# Designing a nanobody against TsaE

The target is the tRNA threonylcarbamoyladenosine biosynthesis protein TsaE, from Bacteria candidate phyla.

Target sequence: MSTDKTLQLSSASFEETEKLGEAIGRQLKGGEVIELTSDLGGGKTTFVRGLARGMGSSDKVASPTFTVSKQYTAGDLRLVHYDFYRLHDPGLLQYELAEFIDDSKIITVVEWADIVHDVLPANRFTLSIKSTGDTSRQITAHVPTSLAYLLSEVS

Starting nanobody, numbered sequentially along the chain: DVQLVESGGGLVNPGGSLRLSCAASGRTVSELDMGWFRQAPGKEREFVVAILKTGLTLDAVSLEGRFTISRDNAKNTVYLQINSLRPEDTAVYYCASDRKSFIFDFQSGSSYKYWGQGTLVTVSS

The predicted pose of the binder on its target:
Amino acid sequence: MSTDKTLQLSSASFEETEKLGEAIGRQLKGGEVIELTSDLGGGKTTFVRGLARGMGSSDKVASPTFTVSKQYTAGDLRLVHYDFYRLHDPGLLQYELAEFIDDSKIITVVEWADIVHDVLPANRFTLSIKSTGDTSRQITAHVPTSLAYLLSEVS
Amino acid sequence: DVQLVESGGGLVNPGGSLRLSCAASGRTVSELDMGWFRQAPGKEREFVVAILKTGLTLDAVSLEGRFTISRDNAKNTVYLQINSLRPEDTAVYYCASDRKSFIFDFQSGSSYKYWGQGTLVTVSS
């Protein structure tokens, strides 16, 4: 059986982080679950901006920390971005999240997912972003073999 | 097509630092995925670090962050900064470019089309 792979990347700028997101976004097919972890201000919104652009969305991307979620449309696909940072209890949002995860036309991105961990599938792309300077980041990707195609155009 | 010329090798003391250069011609370094490999006496060539067209870098986890790649587009040159040098870092260091493989093959030398002739780094024991 295939094993998860780990890549260790360094990004020197917000542009590099966004381009990584864009390369992955171009490969999204629908139904993928992406877990983002980071320190505060770690570049997660920059990465998601890339994802949305790579999917073909023209929607404005902004952090969902205060709104809990934001959604972006790209043709037949929809990117749903949750940030549970401000919540200790997901309430009814856990049921919405479960429905979106099962929808083959939705890509679900989740930050601060501890309170919804039981909802997340084992087969998910995990990306960890750690600040190493003002605009620089160390990025570690944990990728199941079934999702390795998401990195096929990273360059 | 692409020609790569490494320089900066030499004899260094343990604990020291060294910067290697890889001057490219034929294409601009910003259009290329570039990597550094090394081959110690009696050993197979091994991956050190790579820089992608976007500027992202890929690290060999086993080398513990002692190796840093950088790019100077104005000089069309890629650098390898080697810190905290150890005797086991003694090797011929090679610059490689034009990777066409899937990202998970970045550590394989066969994934790179163009190679320099190498520069020798010797760390005294």

All structures and binding effects here come from computation, not from experiment.

## Candidate 1

The starting nanobody is the first template. What happens on mutating its Thr54 to Leu, Leu56 to Arg and Phe102 to Trp? In CDR2, Thr54 hydrogen-bonds to the backbone of target Ser155, and Leu56 touches target Ser11 and Leu20. Phe102, in CDR3, meets target Ala148 and Ser152.

Prediction: Binding is much weaker, with no reliable placement on the target. Losing a hydroxyl, adding charge and enlarging a ring could each contribute.

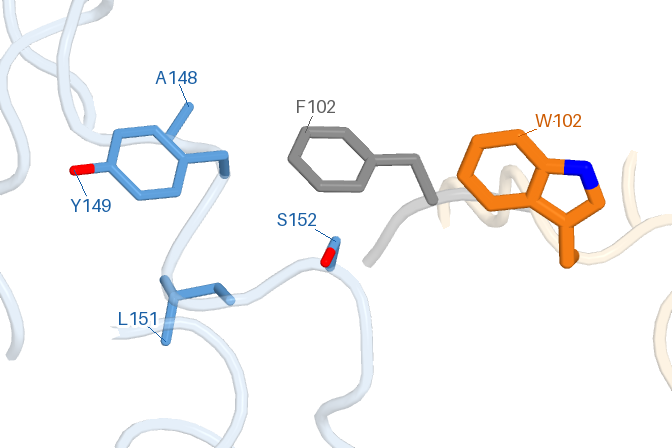
Phe102 to Trp, overlaid on the template near target Ala148 and Ser152, with the old side chain gray, the new one orange and target residues blue. Each close-up shows one of several predicted models, with close polar atoms joined by dashes; the text follows the consensus of the predictions, so the two can differ.

## Candidate 2

How does the template respond to Leu52 to Phe and Leu58 to Asp, both in CDR2? Leu52 rests against the target's last residues, Val154 and Ser155, and Leu58 against target Leu9.

Prediction: The candidate is far less likely to bind, by the model, and its position is uncertain. A carboxylate probably suits Leu9 poorly, and the ring may crowd the target's tail.

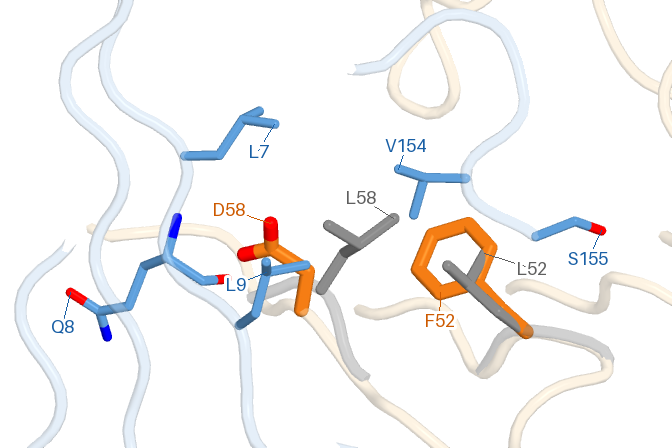
Leu58 to Asp and Leu52 to Phe, overlaid on the template near target Leu9, Val154 and Ser155.

## Candidate 3

What follows from Lys53 to Gly and Ile103 to Val? Lys53, in CDR2, only grazes target Ser155, while Ile103, in CDR3, contacts target Leu7, Leu151 and Val154.

Prediction: The pair is predicted to be strongly deleterious, and no dependable complex forms. Valine may cover the hydrophobic patch less fully, or glycine may loosen CDR2.

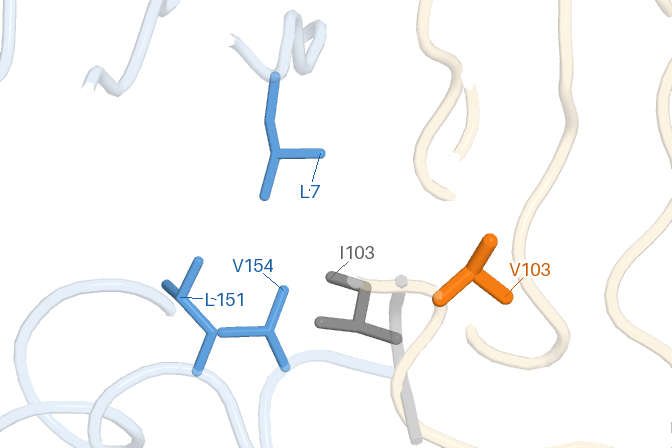
Ile103 to Val beside target Leu7, Leu151 and Val154.

## Candidate 4

What do Gly55 to Ala and Leu56 to Trp do? Gly55, in CDR2, brushes target Ser10 and Glu16, and Leu56 lies against target Ser11 and Leu20.

Prediction: This candidate is predicted to bind far worse, without a settled orientation. The loop may need glycine's backbone freedom or lack room for an indole.

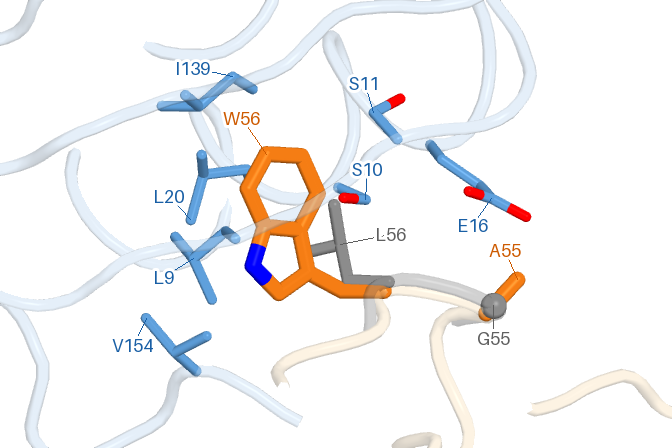
Leu56 to Trp and Gly55 to Ala, overlaid on the template near target Ser10, Ser11, Glu16 and Leu20.

## Candidate 5

How do Leu56 to Phe, Leu58 to Pro and Ile103 to Leu fare together? Leu56 touches target Ser11 and Leu20, Leu58 meets target Leu9, and Ile103 reaches target Leu7, Leu151 and Val154.

Prediction: Predicted binding is much weaker, and the arrangement is unresolved. Proline is a plausible cause, since it could distort the stretch where binder residues 57 and 59 pair with the target's backbone.

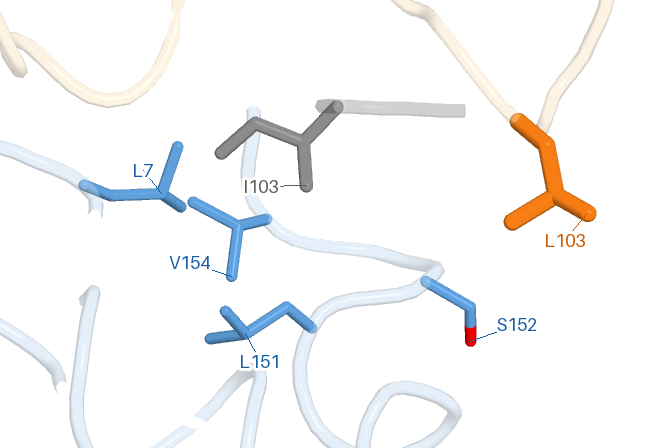
Ile103 to Leu, overlaid on the template near target Leu7, Leu151 and Val154.

## Candidate 6

What is the effect of Leu56 to Tyr, Asp59 to His and Arg99 to Val? Leu56 contacts target Ser11 and Leu20. Asp59, in CDR2, shares a backbone hydrogen bond with target Gln8, and Arg99, in CDR3, skims target Val154.

Prediction: By the model, binding is far less likely, with no trustworthy geometry. Another ring at 56 may fit badly, though the other mutations cloud that reading.

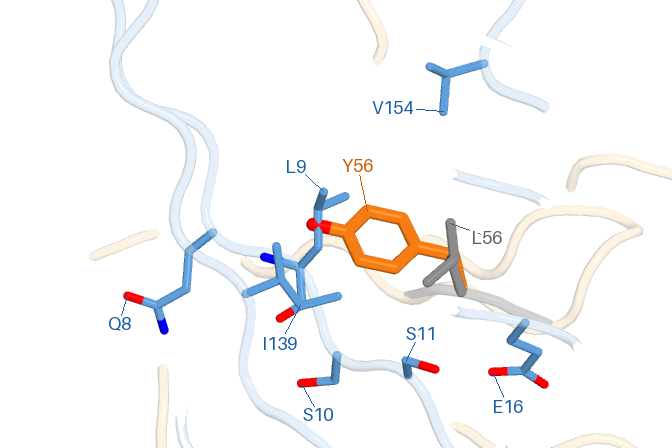
Leu56 to Tyr, overlaid on the template near target Leu9, Ser11 and Glu16.

## Candidate 7

What about Leu56 to Phe, Asp59 to Glu and Ile103 to Leu? Leu56 adjoins target Ser11 and Leu20, Asp59 pairs with the backbone of target Gln8, and Ile103 touches target Leu7, Leu151 and Val154.

Prediction: The set is predicted to be strongly deleterious, leaving no clear binding mode. The mutations at 59 and 103 are conservative, so suspicion falls on Phe56, now seen to fare badly without Pro58.

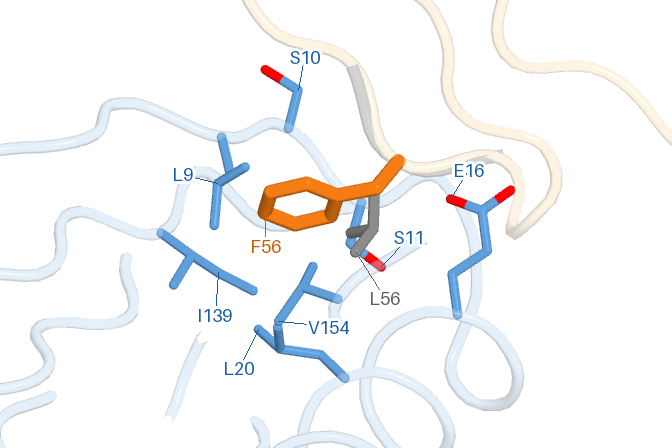
Leu56 to Phe, overlaid on the template near target Leu9, Ser11 and Leu20.

## Candidate 8

What comes of Thr54 to Ser and Phe104 to Asp? Thr54 touches target Ser155 and hydrogen-bonds to its backbone. Phe104, in CDR3, spans target Lys5, Leu7, Val143, Ala148 and Leu151.

Prediction: Predicted binding is stronger, and this becomes the template. Ser54 keeps the hydrogen bond to Ser155 and adds one between backbones, while Asp104 has no lasting contact. Binder Arg99 now bonds to the backbone of target Val154, and binder Asp105 forms a salt bridge with target Lys5. Binder Phe102 leaves Ala148, and Ile103 leaves Leu7 and Leu151. CDR3 seems to rearrange, with polar contacts perhaps offsetting the lost packing; neither mutation can be credited alone.

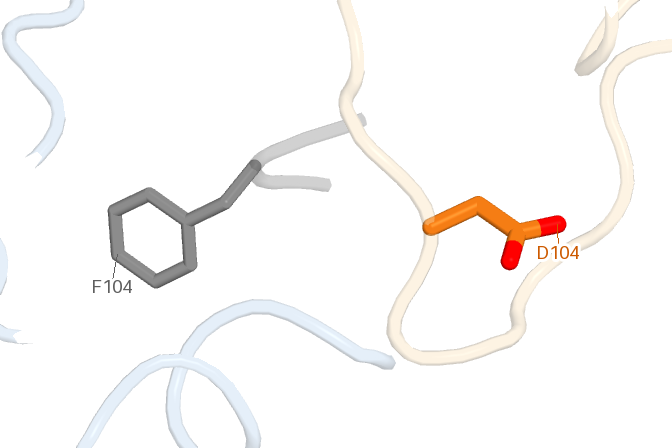
Phe104 to Asp, with the old binder overlaid on the new pose and no target residue near enough to draw.

## Candidate 9

How does this template take Leu52 to Ile and Asp59 to Thr? Leu52 sits against target Val154 and Ser155, and Asp59 bonds backbone to backbone with target Gln8.

Prediction: The candidate is predicted to bind far worse and cannot be placed reliably. Isoleucine branches closer to the backbone than leucine and may fit the target's tail poorly, but it is not tested alone.

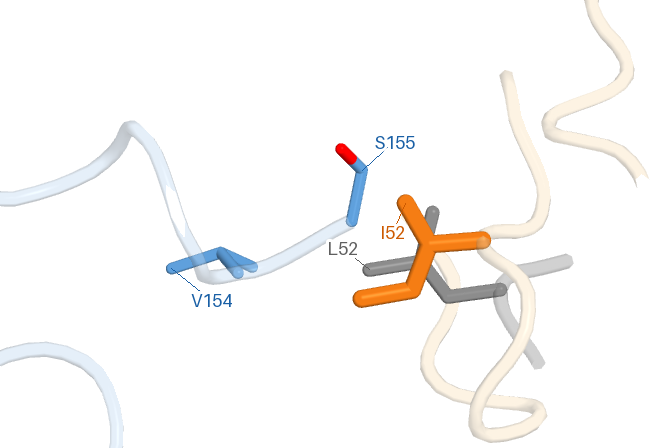
Leu52 to Ile beside target Val154 and Ser155.

## Candidate 10

What if Leu52 to Ile accompanies Ile103 to Leu? Leu52 contacts target Val154 and Ser155, while Ile103 has no persistent target contact in this template.

Prediction: Again predicted binding is much weaker, with no stable arrangement. Ile52, shared with the previous candidate, is the likelier cause.

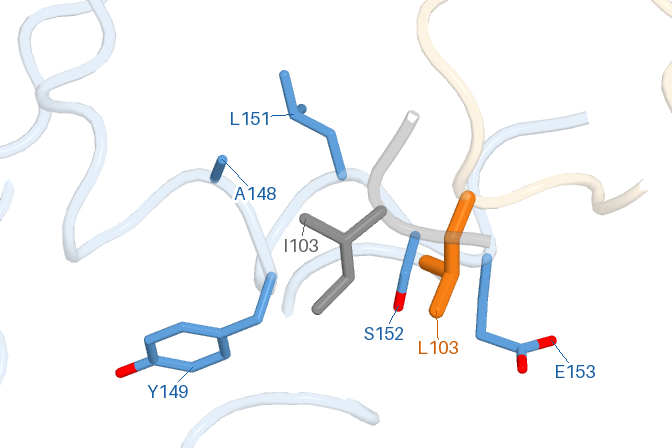
Ile103 to Leu, overlaid on the template near target Ala148, Leu151 and Ser152.

## Candidate 11

What results from Asp33 to Asn, Asp105 to Glu and Phe106 to Leu? Asp33, in CDR1, hydrogen-bonds to target Ser155. In CDR3, Asp105 makes the salt bridge with target Lys5, and Phe106 touches target Leu7 and Leu151.

Prediction: The combination is predicted to be beneficial and is carried forward as the template. None of the new side chains holds a steady contact, and binder Arg99 loses its bond to Val154. However, binder Leu58 gains target Leu7, and Phe102 gains target Glu153 and Ser155. The benefit may be indirect, with the loops settling differently around the target's tail.

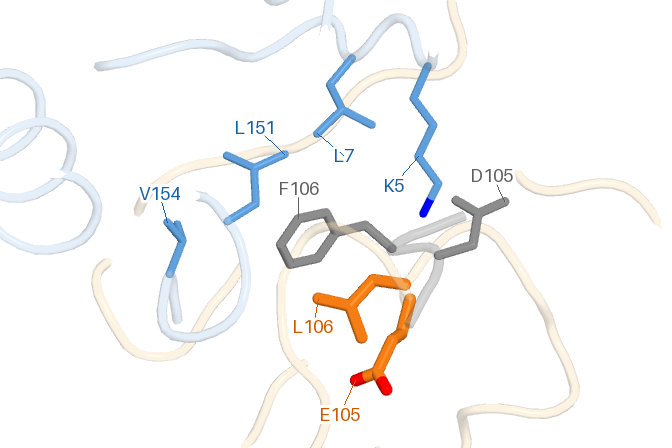
Phe106 to Leu and Asp105 to Glu near target Lys5, Leu7 and Leu151.

## Candidate 12

How do Leu52 to Ile and Ser54 to Gly affect binding? Leu52 meets target Val154 and Ser155, and Ser54 hydrogen-bonds to the Ser155 backbone.

Prediction: This candidate is far less likely to bind, by the model. The nanobody shifts, Ile52 retains only Ser155, and Gly54 hardly reaches it. Binder Phe102 loses target Glu153 and Ser155, and Ile103 loses a backbone bond with Val154. Reshaping 52 while removing the hydroxyl at 54 probably loosens the hold on the tail.

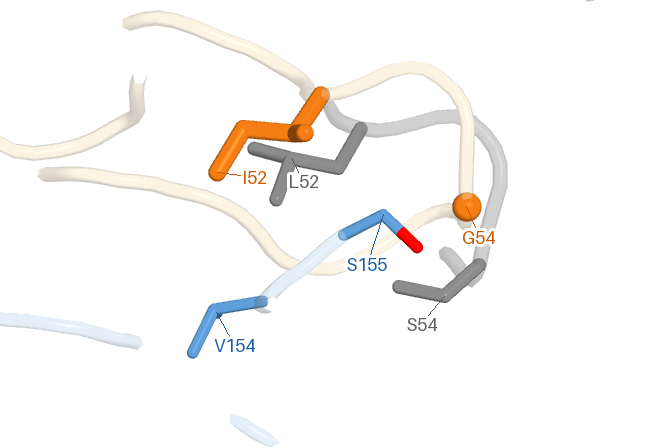
Leu52 to Ile and Ser54 to Gly beside target Val154 and Ser155.

## Candidate 13

What happens with Leu58 to Gln and Phe102 to Ile? Leu58 covers target Leu7 and Leu9, and Phe102 lies along target Ser152, Glu153, Val154 and Ser155.

Prediction: Predicted binding is weaker. Gln58 keeps only Leu9, and Ile102 only Ser152. Binder Asp59, Ile103 and Asp104 gain contacts with target Gln8, Leu151 and Lys5 respectively, but these apparently cannot replace the lost hydrophobic coverage.

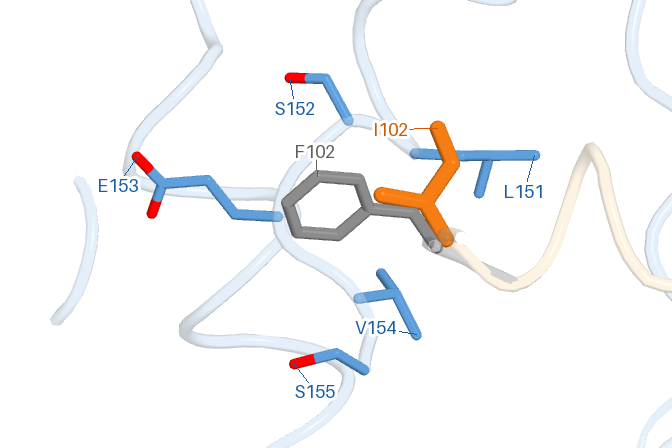
Phe102 to Ile beside target Ser152, Glu153, Val154 and Ser155.

## Candidate 14

What do Leu52 to Asn, Leu56 to His and Phe102 to Thr bring? Leu52 touches target Val154 and Ser155, Leu56 now contacts target Leu9 and Ser11, and Phe102 spans target Ser152 through Ser155.

Prediction: They are predicted to be strongly deleterious, and no credible complex emerges. Making all three positions more polar probably removes too much nonpolar contact.

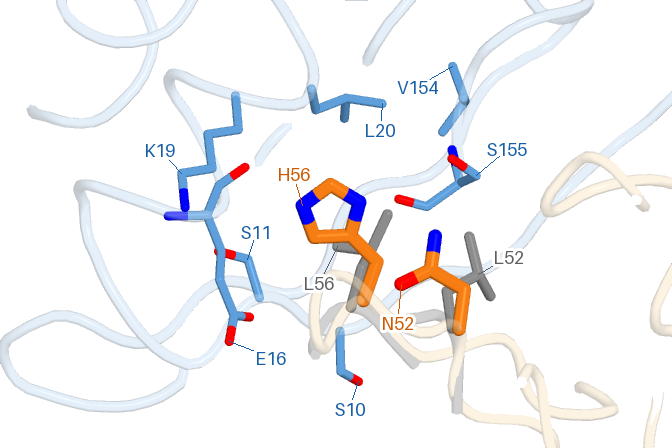
Leu56 to His and Leu52 to Asn, overlaid on the template near target Ser11, Leu20, Val154 and Ser155.

## Candidate 15

Where do Leu58 to Lys and Asp59 to Gln lead? Leu58 rests on target Leu7 and Leu9. Asp59 touches target Gln8, pairs with its backbone and hydrogen-bonds to target Ser10.

Prediction: The candidate is predicted to bind far worse, with its placement in doubt. A charge facing two target leucines is the likely problem, although Gln59 may contribute.

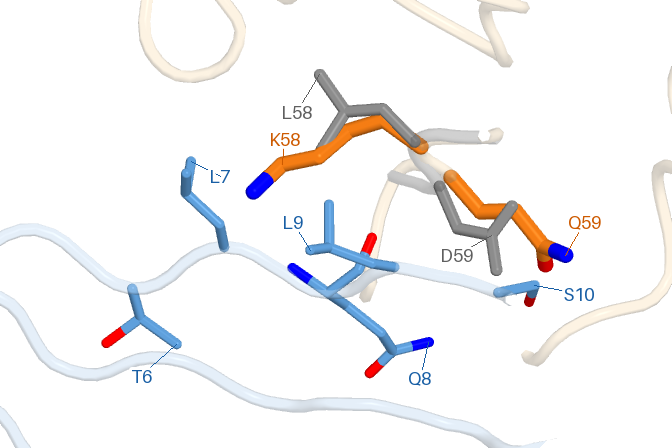
Leu58 to Lys and Asp59 to Gln, overlaid on the template near target Leu7, Gln8, Leu9 and Ser10.

## Candidate 16

How does the template fare with Asp59 to Thr and Ile103 to Leu? Asp59 bonds to the target Gln8 backbone and to Ser10. Ile103 contacts target Leu7, Leu9 and Val154, and shares a backbone bond with Val154.

Prediction: This candidate is predicted to bind better and becomes the template. Thr59 keeps only the backbone bond, and Leu103 preserves all of isoleucine's contacts, so the contacts do not explain the gain. Threonine's preference for strands may help. Both mutations appear earlier in much weaker candidates, where their partners or the different template may be responsible.

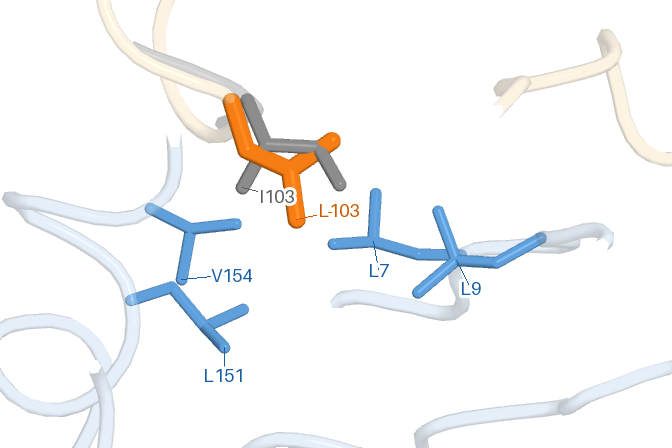
Ile103 to Leu beside target Leu7, Leu9, Leu151 and Val154.

## Candidate 17

What is the result of Gly55 to Asn and Thr59 to Tyr? Gly55 makes only glancing contact with target Glu16, and Thr59 pairs with the backbone of target Gln8.

Prediction: By the model, the candidate is less likely to bind. Yet Asn55 reaches Glu16, Tyr59 keeps the backbone bond and touches target Ser10, and binder Thr57 gains a hydrogen bond to the Ser10 backbone. These additions do not account for the decline; CDR2 may prefer its glycine or a smaller residue at 59.

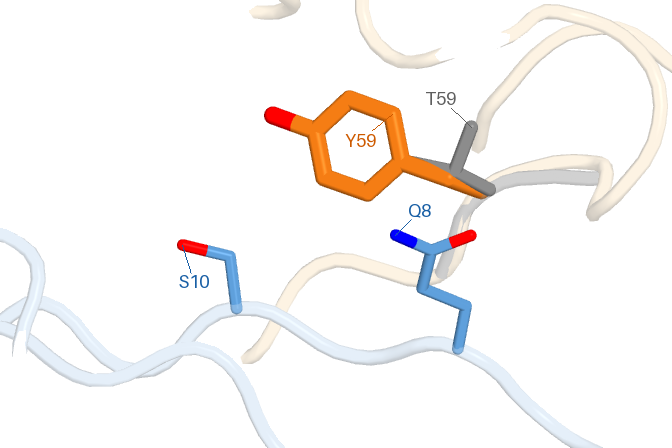
Thr59 to Tyr beside target Gln8 and Ser10.

## Candidate 18

What follows from Leu52 to Ile, Asp98 to Gly and Phe102 to Asn? Leu52 touches target Val154 and Ser155, Asp98 in CDR3 has no regular target contact, and Phe102 runs along target Ser152 through Ser155.

Prediction: Predicted binding is weaker. Ile52 keeps both contacts and Gly98 makes none, while Asn102 holds only Ser152, adding a backbone bond there. Binder Ser101 gains hydrogen bonds to Val154, but Leu103 loses its own, and Ser54 loses its bond to Ser155. The rearranged bonds probably do not compensate for the missing ring.

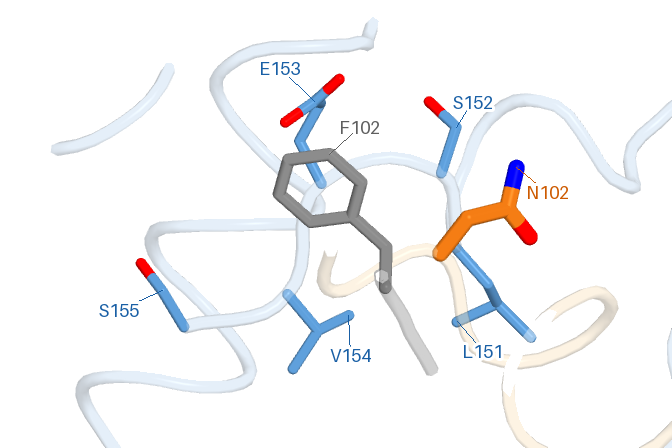
Phe102 to Asn beside target Ser152, Glu153, Val154 and Ser155.

## The best design

Candidate 16 is best overall, with a confidently modelled interface and far stronger predicted binding than the start. It carries Asp33 to Asn, Thr54 to Ser, Asp59 to Thr, Ile103 to Leu, Phe104 to Asp, Asp105 to Glu and Phe106 to Leu.

Final sequence: DVQLVESGGGLVNPGGSLRLSCAASGRTVSELNMGWFRQAPGKEREFVVAILKSGLTLTAVSLEGRFTISRDNAKNTVYLQINSLRPEDTAVYYCASDRKSFLDELQSGSSYKYWGQGTLVTVSS

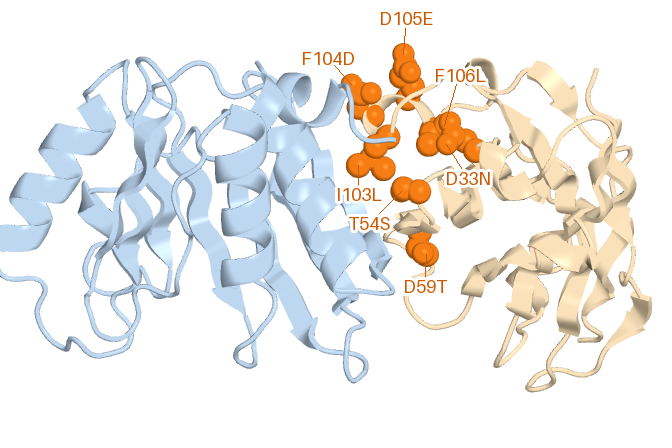
The whole final complex, with the target pale blue, the binder pale orange and side chains that differ from the start as orange spheres.

## What this target wants from a binder

The predictions favor a binder that holds both the target's N-terminal strand and its C-terminal tail. Every candidate combines mutations, so preferences at single positions are inferences.

Along the strand, binder Thr57 and Thr59 pair with the backbones of target Ser10 and Gln8, and framework Val61 touches target Thr6. Leucines are favored at binder 56, against target Leu9 and Ser11, and at 58, against target Leu7 and Leu9.

At the tail, the predictions favor binder Leu52 against target Val154 and Ser155, a small hydroxyl side chain at 54 for the Ser155 backbone, and phenylalanine at 102 along target Ser152 through Ser155. Binder Leu103 links the two regions by touching target Leu7, Leu9 and Val154. Positions 104 and 106 need not be aromatic, and Asp104 ends up against target Leu151.

The predictions disfavor candidates with rings or arginine at binder 56, with charged, polar or proline residues at 58, or with replacements for Leu52, Gly55 or Phe102. Even isoleucine at 52 appears only in weaker candidates, and extra polar contacts do not reliably make up for lost hydrophobic fit.